User: What surface of the target, an EthD domain-containing protein, does this 66-residue minibinder cover?

Target: MRARQGDRLMSSNSKVTPAIRRRTLIGLAGLAASASALKMAWGAEPGPFVIKRASLLQRKPGISHEEFVKHWVEIHAPMARACPGIGRYALTIVKSASTRKDVAPYEIQVDGIAELWFKSQADFDAYSNSAATKRLRDDGATFIGREIDFITEEQVIIS

Starting binder: MSEEEKKKLLDILDTYMQGVLGEDPTKEEQLEFYEAFIETYKDSKEEYIKGLVEVAIEEKEKLEKQ

Predicted complex (target, then binder):
């Protein structure tokens, strides 16, 4: 019983529906933010994740980091809500990079790190094989210039 | 733009709309989505986004006639 919290939908006749009116006033960003908030609440469910997929993303030549992040946040990430199997999804936006003087550096540019968690191999397979995920990758190819993906094991030391 | 390209862009836009609105959106919710998408991206110079806007305009018009 967590679909709604204490609302009085539609008893009054003068409003079409508050949700529709609010969405119209807010526009696309408000629609996307509303969907994201609902997904985050669902993603807070307890349960161990057994697979974490991490991707290092570099923007396409000819766009700025800001343009990359804008597309990622506003279009690409909301599309992921249509994909099955995702238990948690986070956008880790790179703000700066540095190197150590005592360790040889990598010569790479990363604009973002996409992180997806799955509760089972079956969930990962459902995600990987879905038509929605294919369309997500098609969108990704329009603004991502380089990508490498890792299947990882996450050990949480401090939470 | 070819019919093949339009189909691909429509599939992307439909997946985006499903991500934003969830399953089984009402006609009114779909119209709001298209209107907001078009208004947000109407001045984009990126050909991919312009293509999505073009498809969104066509889909909005089709839906309005239903």
């Amino acid at each position: 019983m967590r679909a709604r919290q204490g609302d009085r939908l539609m008893s009054s006749n003068s409003k079409v529906t508050p949700a529709i009116r609010r969405r119209t006033l807010i526009g696309l960003a408000g629609l996307a933010a509303s969907a994201s908030a609902l997904k985050m609440a669902w993603g807070a469910e307890p349960g161990p994740f057994v697979i974490k997929r991490a991707s290092l993303l570099q923007r396409k030549p000819g766009i700025s980091h800001e343009e990359f992040v804008k597309h990622w946040v506003e279009i690409h990430a909301p599309m992921a809500r249509a994909c099955p199997g995702i238990g948690r999804y986070a956008l880790t936006i790179v703000k700066s990079a540095s190197t150590r003087k005592d360790v040889a550096p990598y010569e790479i540019q990363v604009d973002g790190i996409a992180e997806l968690w799955f509760k089972s191999q079956a969930d990962f397979d459902a995600y990987s094989n879905s038509a929605a995920t294919k369309r997500l990758r098609d969108d990704g190819a329009t603004f991502i210039g380089r990508e490498i993906d890792f299947i990882t094991e996450e050990q949480v030391i401090i939470s | 733009m070819s019919e093949e390209e339009k189909k691909k862009l429509l599939d992307i836009l439909d997946t985006y709309m499903q991500g934003v609105l969830g399953e089984d959106p009402t006609k009114e919710e779909q119209l709001e989505f298209y209107e907001a998408f078009i208004e947000t991206y109407k001045d984009s110079k990126e050909e991919y986004i312009k293509g999505l806007v073009e498809v969104a305009i066509e889909e909005k018009e089709k839906l309005e006639k239903q």

Expert: It covers a largely helical surface, where the target's hydrophobic L28, L31, I75, P78 and M79 lie alongside polar H71, E74, R135, D138 and D139. All structures and binding effects here are model predictions, so experiments might show something different. Each trial mutates the best design so far, called the baseline.

User: What happens with K8P and Y16E, both in the binder's first helix?

Expert: K8 rests against target D138, while Y16 contacts target L28, E74, I75, P78 and M79 and hydrogen-bonds to the E74 backbone. The pair brings a large predicted loss, and no reliable bound arrangement emerges. Proline may disrupt the helix, and glutamate may put a charge in a hydrophobic patch, but their effects cannot be separated.

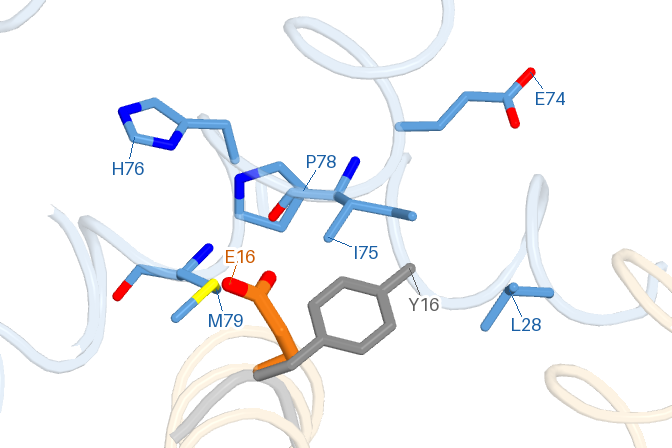
Y16E overlaid on the earlier pose near target L28, E74, I75, P78 and M79, with the old side chain gray, the new one orange and target residues blue. These views use one predicted model apiece and draw its polar contacts as dashes; the text follows the consensus of the predictions, so the two can differ.

User: What about G19D with Y48N?

Expert: G19, in helix 1, grazes target P78, R81 and A82. Y48, in helix 3, lies against target H71, D139 and T142 and hydrogen-bonds to D139. This variant ranks far lower and cannot be placed with confidence. Asparagine may be too short to replace the ring, or aspartate may crowd the target where glycine fits.

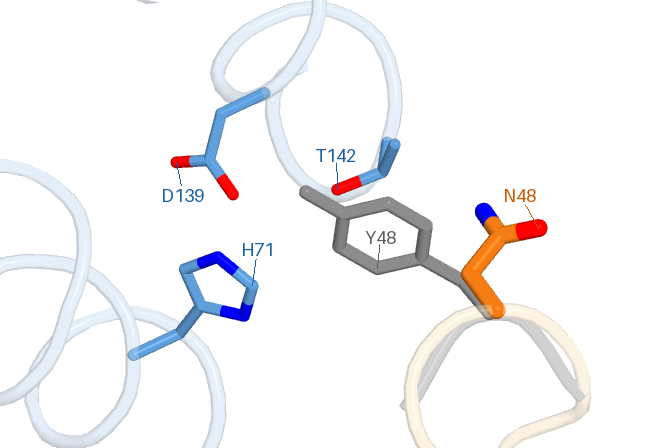
Y48N overlaid on the earlier pose, beside target H71, D139 and T142.

User: And a serine there, G19S, together with E28S?

Expert: G19 has only that light contact, and binder E28, in helix 2, has no consistent target partner. Predicted binding is much weaker, again without a dependable pose. Both trials that replace G19 fare poorly, suggesting little room for a side chain, although each includes another mutation.

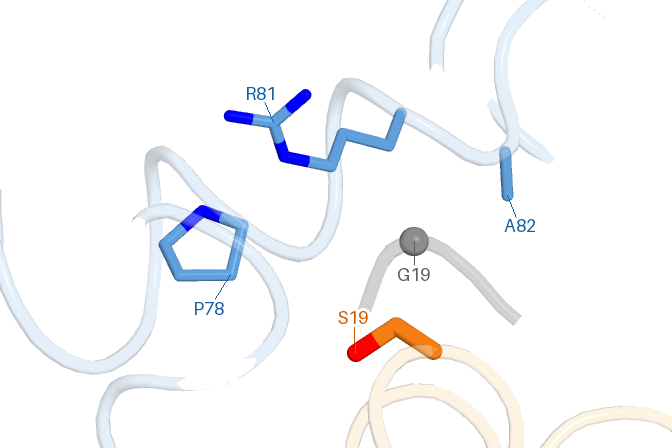
G19S near target P78, R81 and A82.

User: What does T15D do by itself?

Expert: T15, in helix 1, touches target M79, A132 and R135. Predicted affinity decreases sharply. Aspartate contacts target M79 and A82 and forms a salt bridge with R135, but the binder shifts. Its Y41 gains target K70, while its I12, Y16 and Q18 lose target D138, M79 and A82, respectively. A charge beside hydrophobic M79 probably costs more than the salt bridge returns.

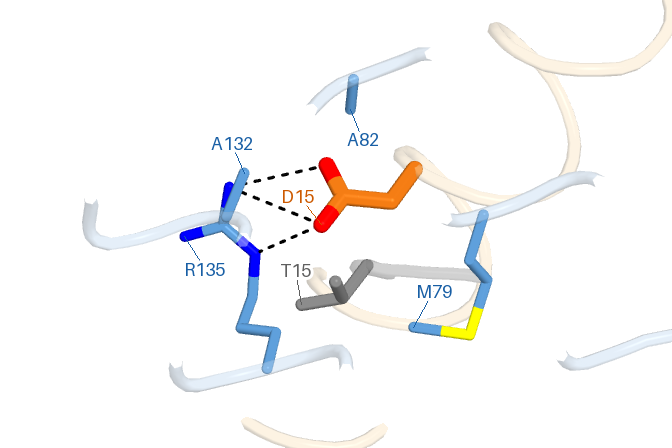
T15D among target M79, A82, A132 and R135.

User: How does Q18E fare?

Expert: Q18, further along helix 1, leans on target A82. The mutation gives a predicted gain and enters the baseline. Glutamate touches the same alanine, so the contacts do not explain the result. Longer-range attraction to target arginines such as R81 or R135 is one possibility.

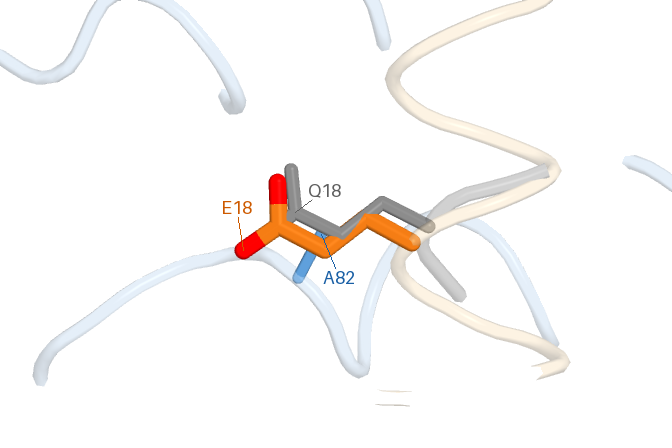
Q18E beside target A82.

User: What if T15G is combined with A36F?

Expert: In this baseline, T15 contacts target M79, A132 and R135, with a hydrogen bond to R135. A36, in helix 2, sits against target G27 and L28. The pair is predicted to destabilize the complex greatly. Glycine only skims target M79 and R135, and phenylalanine finds no lasting contact. As the binder moves, its I12 reaches target D139 and its E18 pairs with target R135, but its Y48 loses packing against D139 and its E46 nears the like-charged target E67. Glycine's flexibility and lost packing, or phenylalanine's bulk, could be responsible.

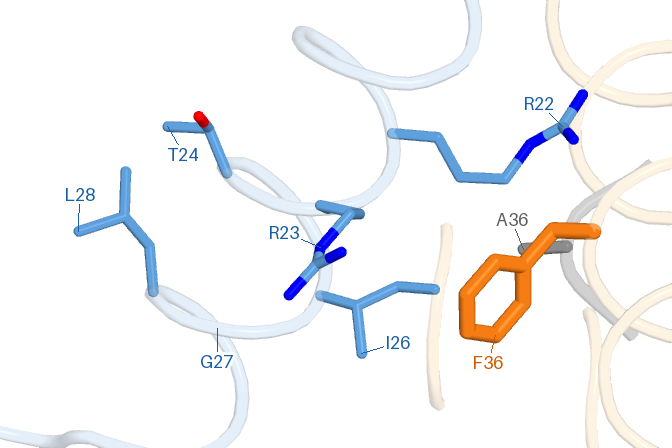
A36F near target R23, I26, G27 and L28.

User: How does I12M compare with the baseline?

Expert: I12, in helix 1, nestles against target M79 and D138. The variant ranks lower. Methionine leaves M79 and lies along target R135, D138 and D139, which suggests that compact, branched isoleucine holds the hydrophobic contact better.

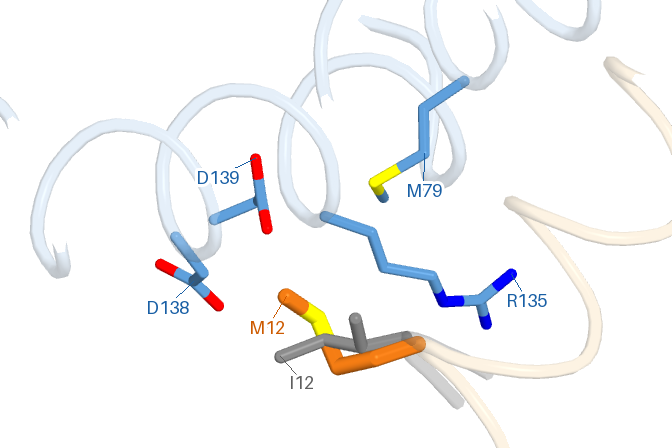
I12M with target M79, R135, D138 and D139.

User: And I12E with E29D?

Expert: I12 again starts against target M79 and D138, while E29, in helix 2, has no regular partner in this baseline. There is a large predicted loss, and the binder's placement becomes uncertain. Glutamate at position 12 plausibly gives up hydrophobic packing and repels the target's nearby aspartates, though E29D may contribute.

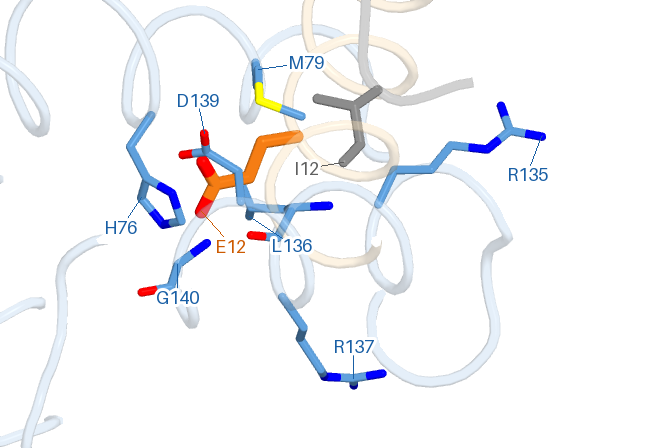
I12E overlaid on the earlier pose, near target M79, R135 and D139.

User: What comes of T40R?

Expert: T40, in helix 2, only brushes target L28. Predicted affinity increases, and T40R joins Q18E in the baseline. Arginine forms a salt bridge with target E74, despite lying near positively charged K70. The pose adjusts, bringing binder Y41 against K70 and taking binder A36 off target L28. The new charge pair seems to outweigh the nearby repulsion.

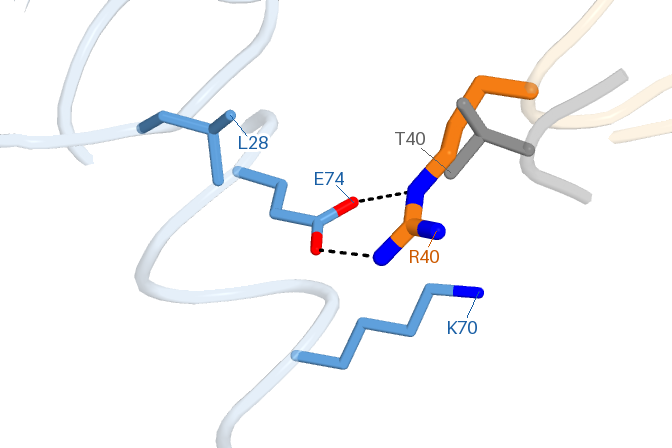
T40R with target L28, K70 and E74.

User: What about Y16L together with E46R?

Expert: Y16 now contacts target E74, I75, P78 and M79, still bonding to the E74 backbone. E46, in the loop before helix 3, hardly reaches target I63. Predicted binding is stronger, so both mutations are carried forward. Leucine gives up the hydrogen bond but keeps target I75, P78 and M79, while arginine hydrogen-bonds to target H71 and the T142 backbone. Binder R40 gains packing against target K70, and binder T15 loses packing against target A132 and R135. Leucine may preserve the essential hydrophobic fit while arginine adds a polar anchor, but neither can be credited alone.

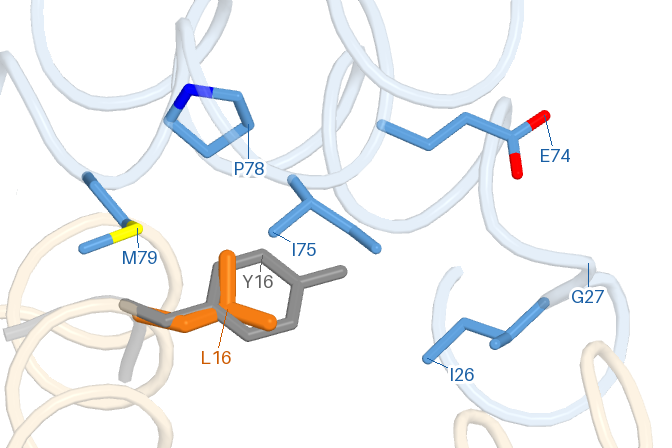
Y16L beside target E74, I75, P78 and M79.

User: Does A36E change anything?

Expert: A36 now makes only glancing contact with target L31. The variant ranks about the same, and the baseline stays. Glutamate just reaches target R23. In a shifted pose, binder K8 meets target D138, binder R40 moves its packing from target K70 to E74, and binder F37 and Y41 lose target L28. These changes may roughly cancel.

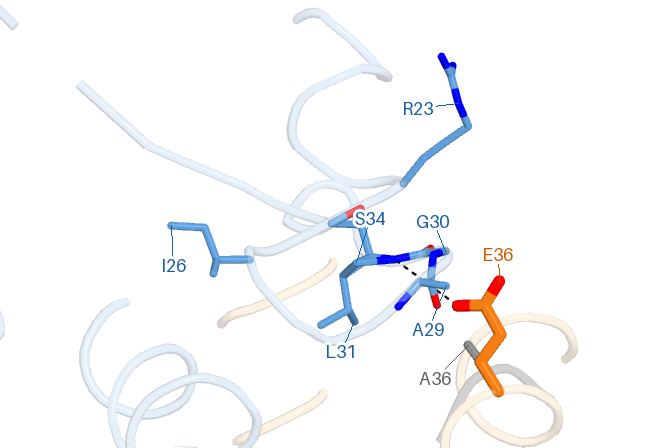
A36E near target R23, I26 and L31.

User: How do D11S and F33L do together?

Expert: D11, in helix 1, lies against target R135, and F33, in helix 2, skims target L31. Predicted affinity is essentially unchanged, so neither is kept. The binder shifts, with serine scarcely touching R135 and leucine settling on target L28. Either both mutations matter little, or they offset each other.

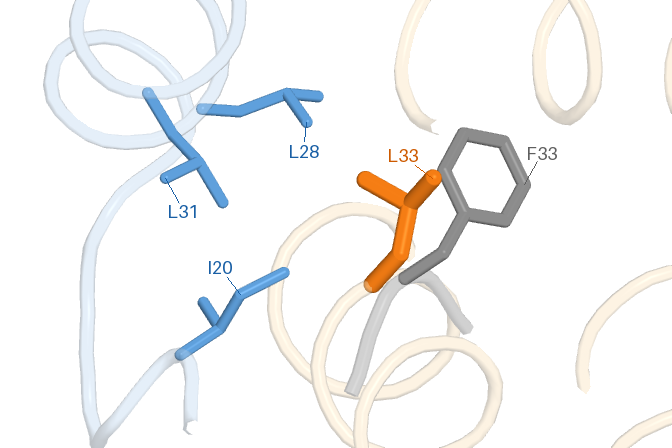
F33L with target I20, L28 and L31.

User: What is the effect of I12T?

Expert: I12's partner in this baseline is target M79. The mutation is predicted to destabilize the complex. Threonine still touches M79, though the pose moves, so the contacts alone give no clear cause. It keeps isoleucine's branching but is smaller and more polar, so it probably offers a poorer hydrophobic surface.

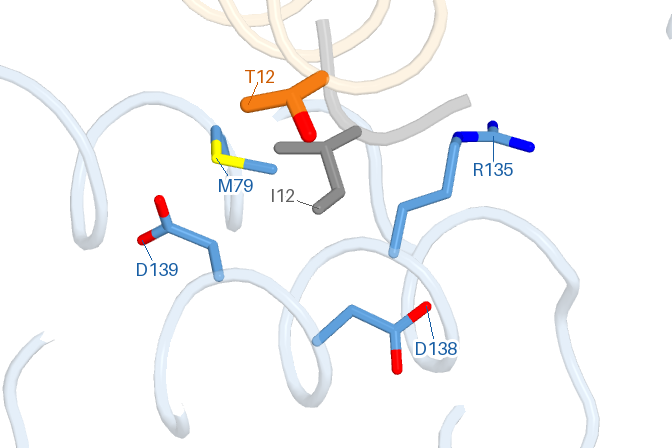
I12T among target M79, R135, D138 and D139.

User: And D11S on its own?

Expert: D11 rests on target R135. Predicted binding holds about level, and the baseline is retained. Serine makes only faint contact with R135, implying that the aspartate adds little. This also suggests that F33L is close to neutral in the earlier pair.

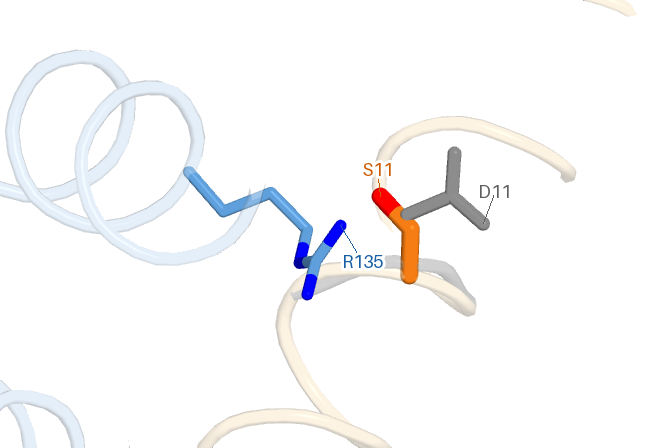
D11S beside target R135.

User: What happens when Y41F removes a hydroxyl?

Expert: Y41, in helix 2, contacts target L28, K70 and I75 and hydrogen-bonds to E74. The result is a predicted loss. Phenylalanine lies against target K70, E74 and I75 but cannot make that bond. The binder repositions: its I12 gains target R135 and D139 and its R46 gains target I63, while its V20 and F37 lose target L31 and L28, respectively. The hydroxyl likely helps hold the binder over the hydrophobic patch.

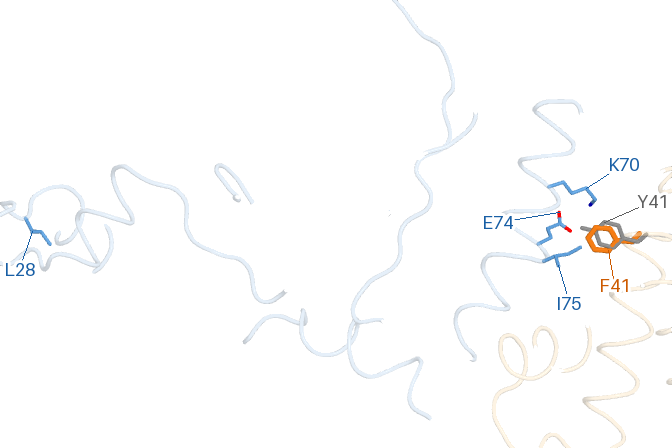
Y41F with target L28, K70, E74 and I75.

User: What does A36P do in helix 2?

Expert: A36 lightly touches target L31. The ranking hardly moves, and alanine stays. Proline has no persistent target contact, and the pose shifts. Proline often disturbs helices, so its tolerance here is not explained by the contacts, beyond suggesting that this position is peripheral.

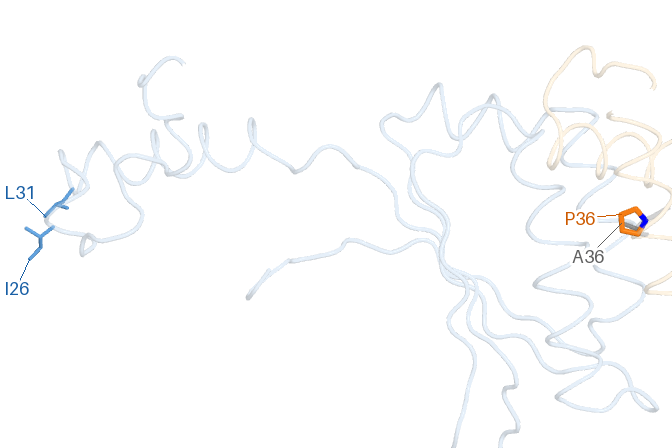
A36P near target I26 and L31.

User: How about E32K with R40L?

Expert: Both sit in helix 2. E32 forms a salt bridge with target R23, and R40 forms one with target E74 while lying against K70. Predicted affinity decreases. Lysine has no stable partner, leucine only grazes target G27 and L28, and binder Y41 loses L28 as the pose changes. Losing the salt bridges is the likely cause, though each mutation's share is unknown.

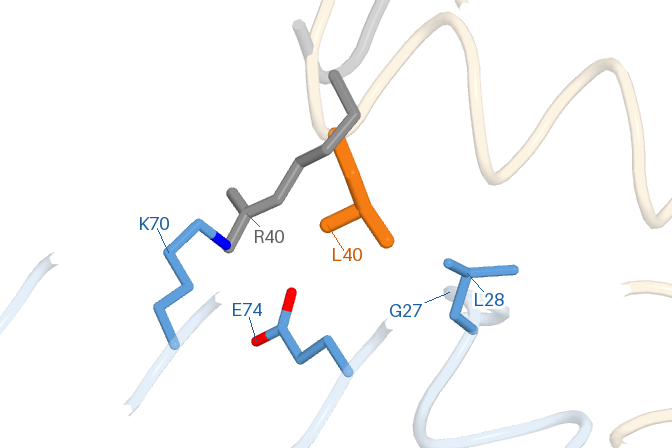
R40L with target G27, L28, K70 and E74.

User: And D11Q?

Expert: D11 again starts against target R135. There is no clear predicted gain or loss, so the baseline stands. Glutamine keeps that contact in a shifted pose. As with serine, the negative charge appears dispensable here.

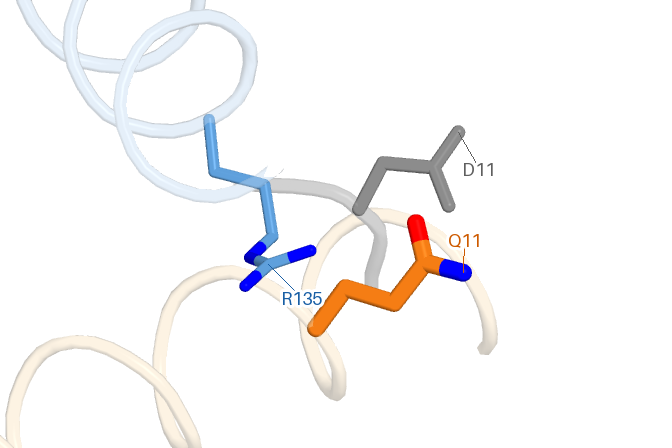
D11Q beside target R135.

User: Which design ranks highest overall?

Expert: The one carrying Y16L, Q18E, T40R and E46R. It ranks far higher than the start, and its interface is predicted with confidence.

Final binder: MSEEEKKKLLDILDTLMEGVLGEDPTKEEQLEFYEAFIERYKDSKREYIKGLVEVAIEEKEKLEKQ

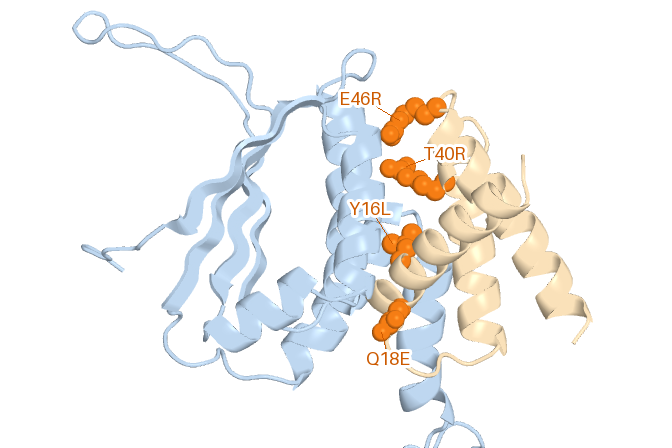
The whole final complex, with the target pale blue, the binder pale orange and the side chains of Y16L, Q18E, T40R and E46R as orange spheres.

User: What does this target want from a binder?

Expert: The predictions favor a hydrophobic center bordered by matched polar groups. On binder helix 1, that means isoleucine at 12 and threonine at 15 against target M79, with the threonine also bonding to target R135. Position 16 suits a hydrophobic side chain, such as leucine, over target I75, P78 and M79. Binder V20 and F37 extend this surface to target L31 and L28, though neither is varied.

Around that center, the predictions favor arginine at 40 and tyrosine at 41 to engage target E74, and glutamate at 18 beside target A82. Binder R46 and Y48 anchor against target H71 and T142, with Y48 also bonding to D139, while binder E29 and E32 pair with target R23. Those positions are changed only in paired trials, so their individual value is less certain.

Binder positions 11, 33 and 36 appear more forgiving, although a bulky ring at 36 remains suspect. The predictions argue against methionine or polar residues at 12, aspartate at 15 and removing the hydroxyl at 41. Paired trials also caution against proline at 8, glycine at 15, glutamate at 16, replacing G19, shortening Y48 and giving up the salt bridges at 32 and 40.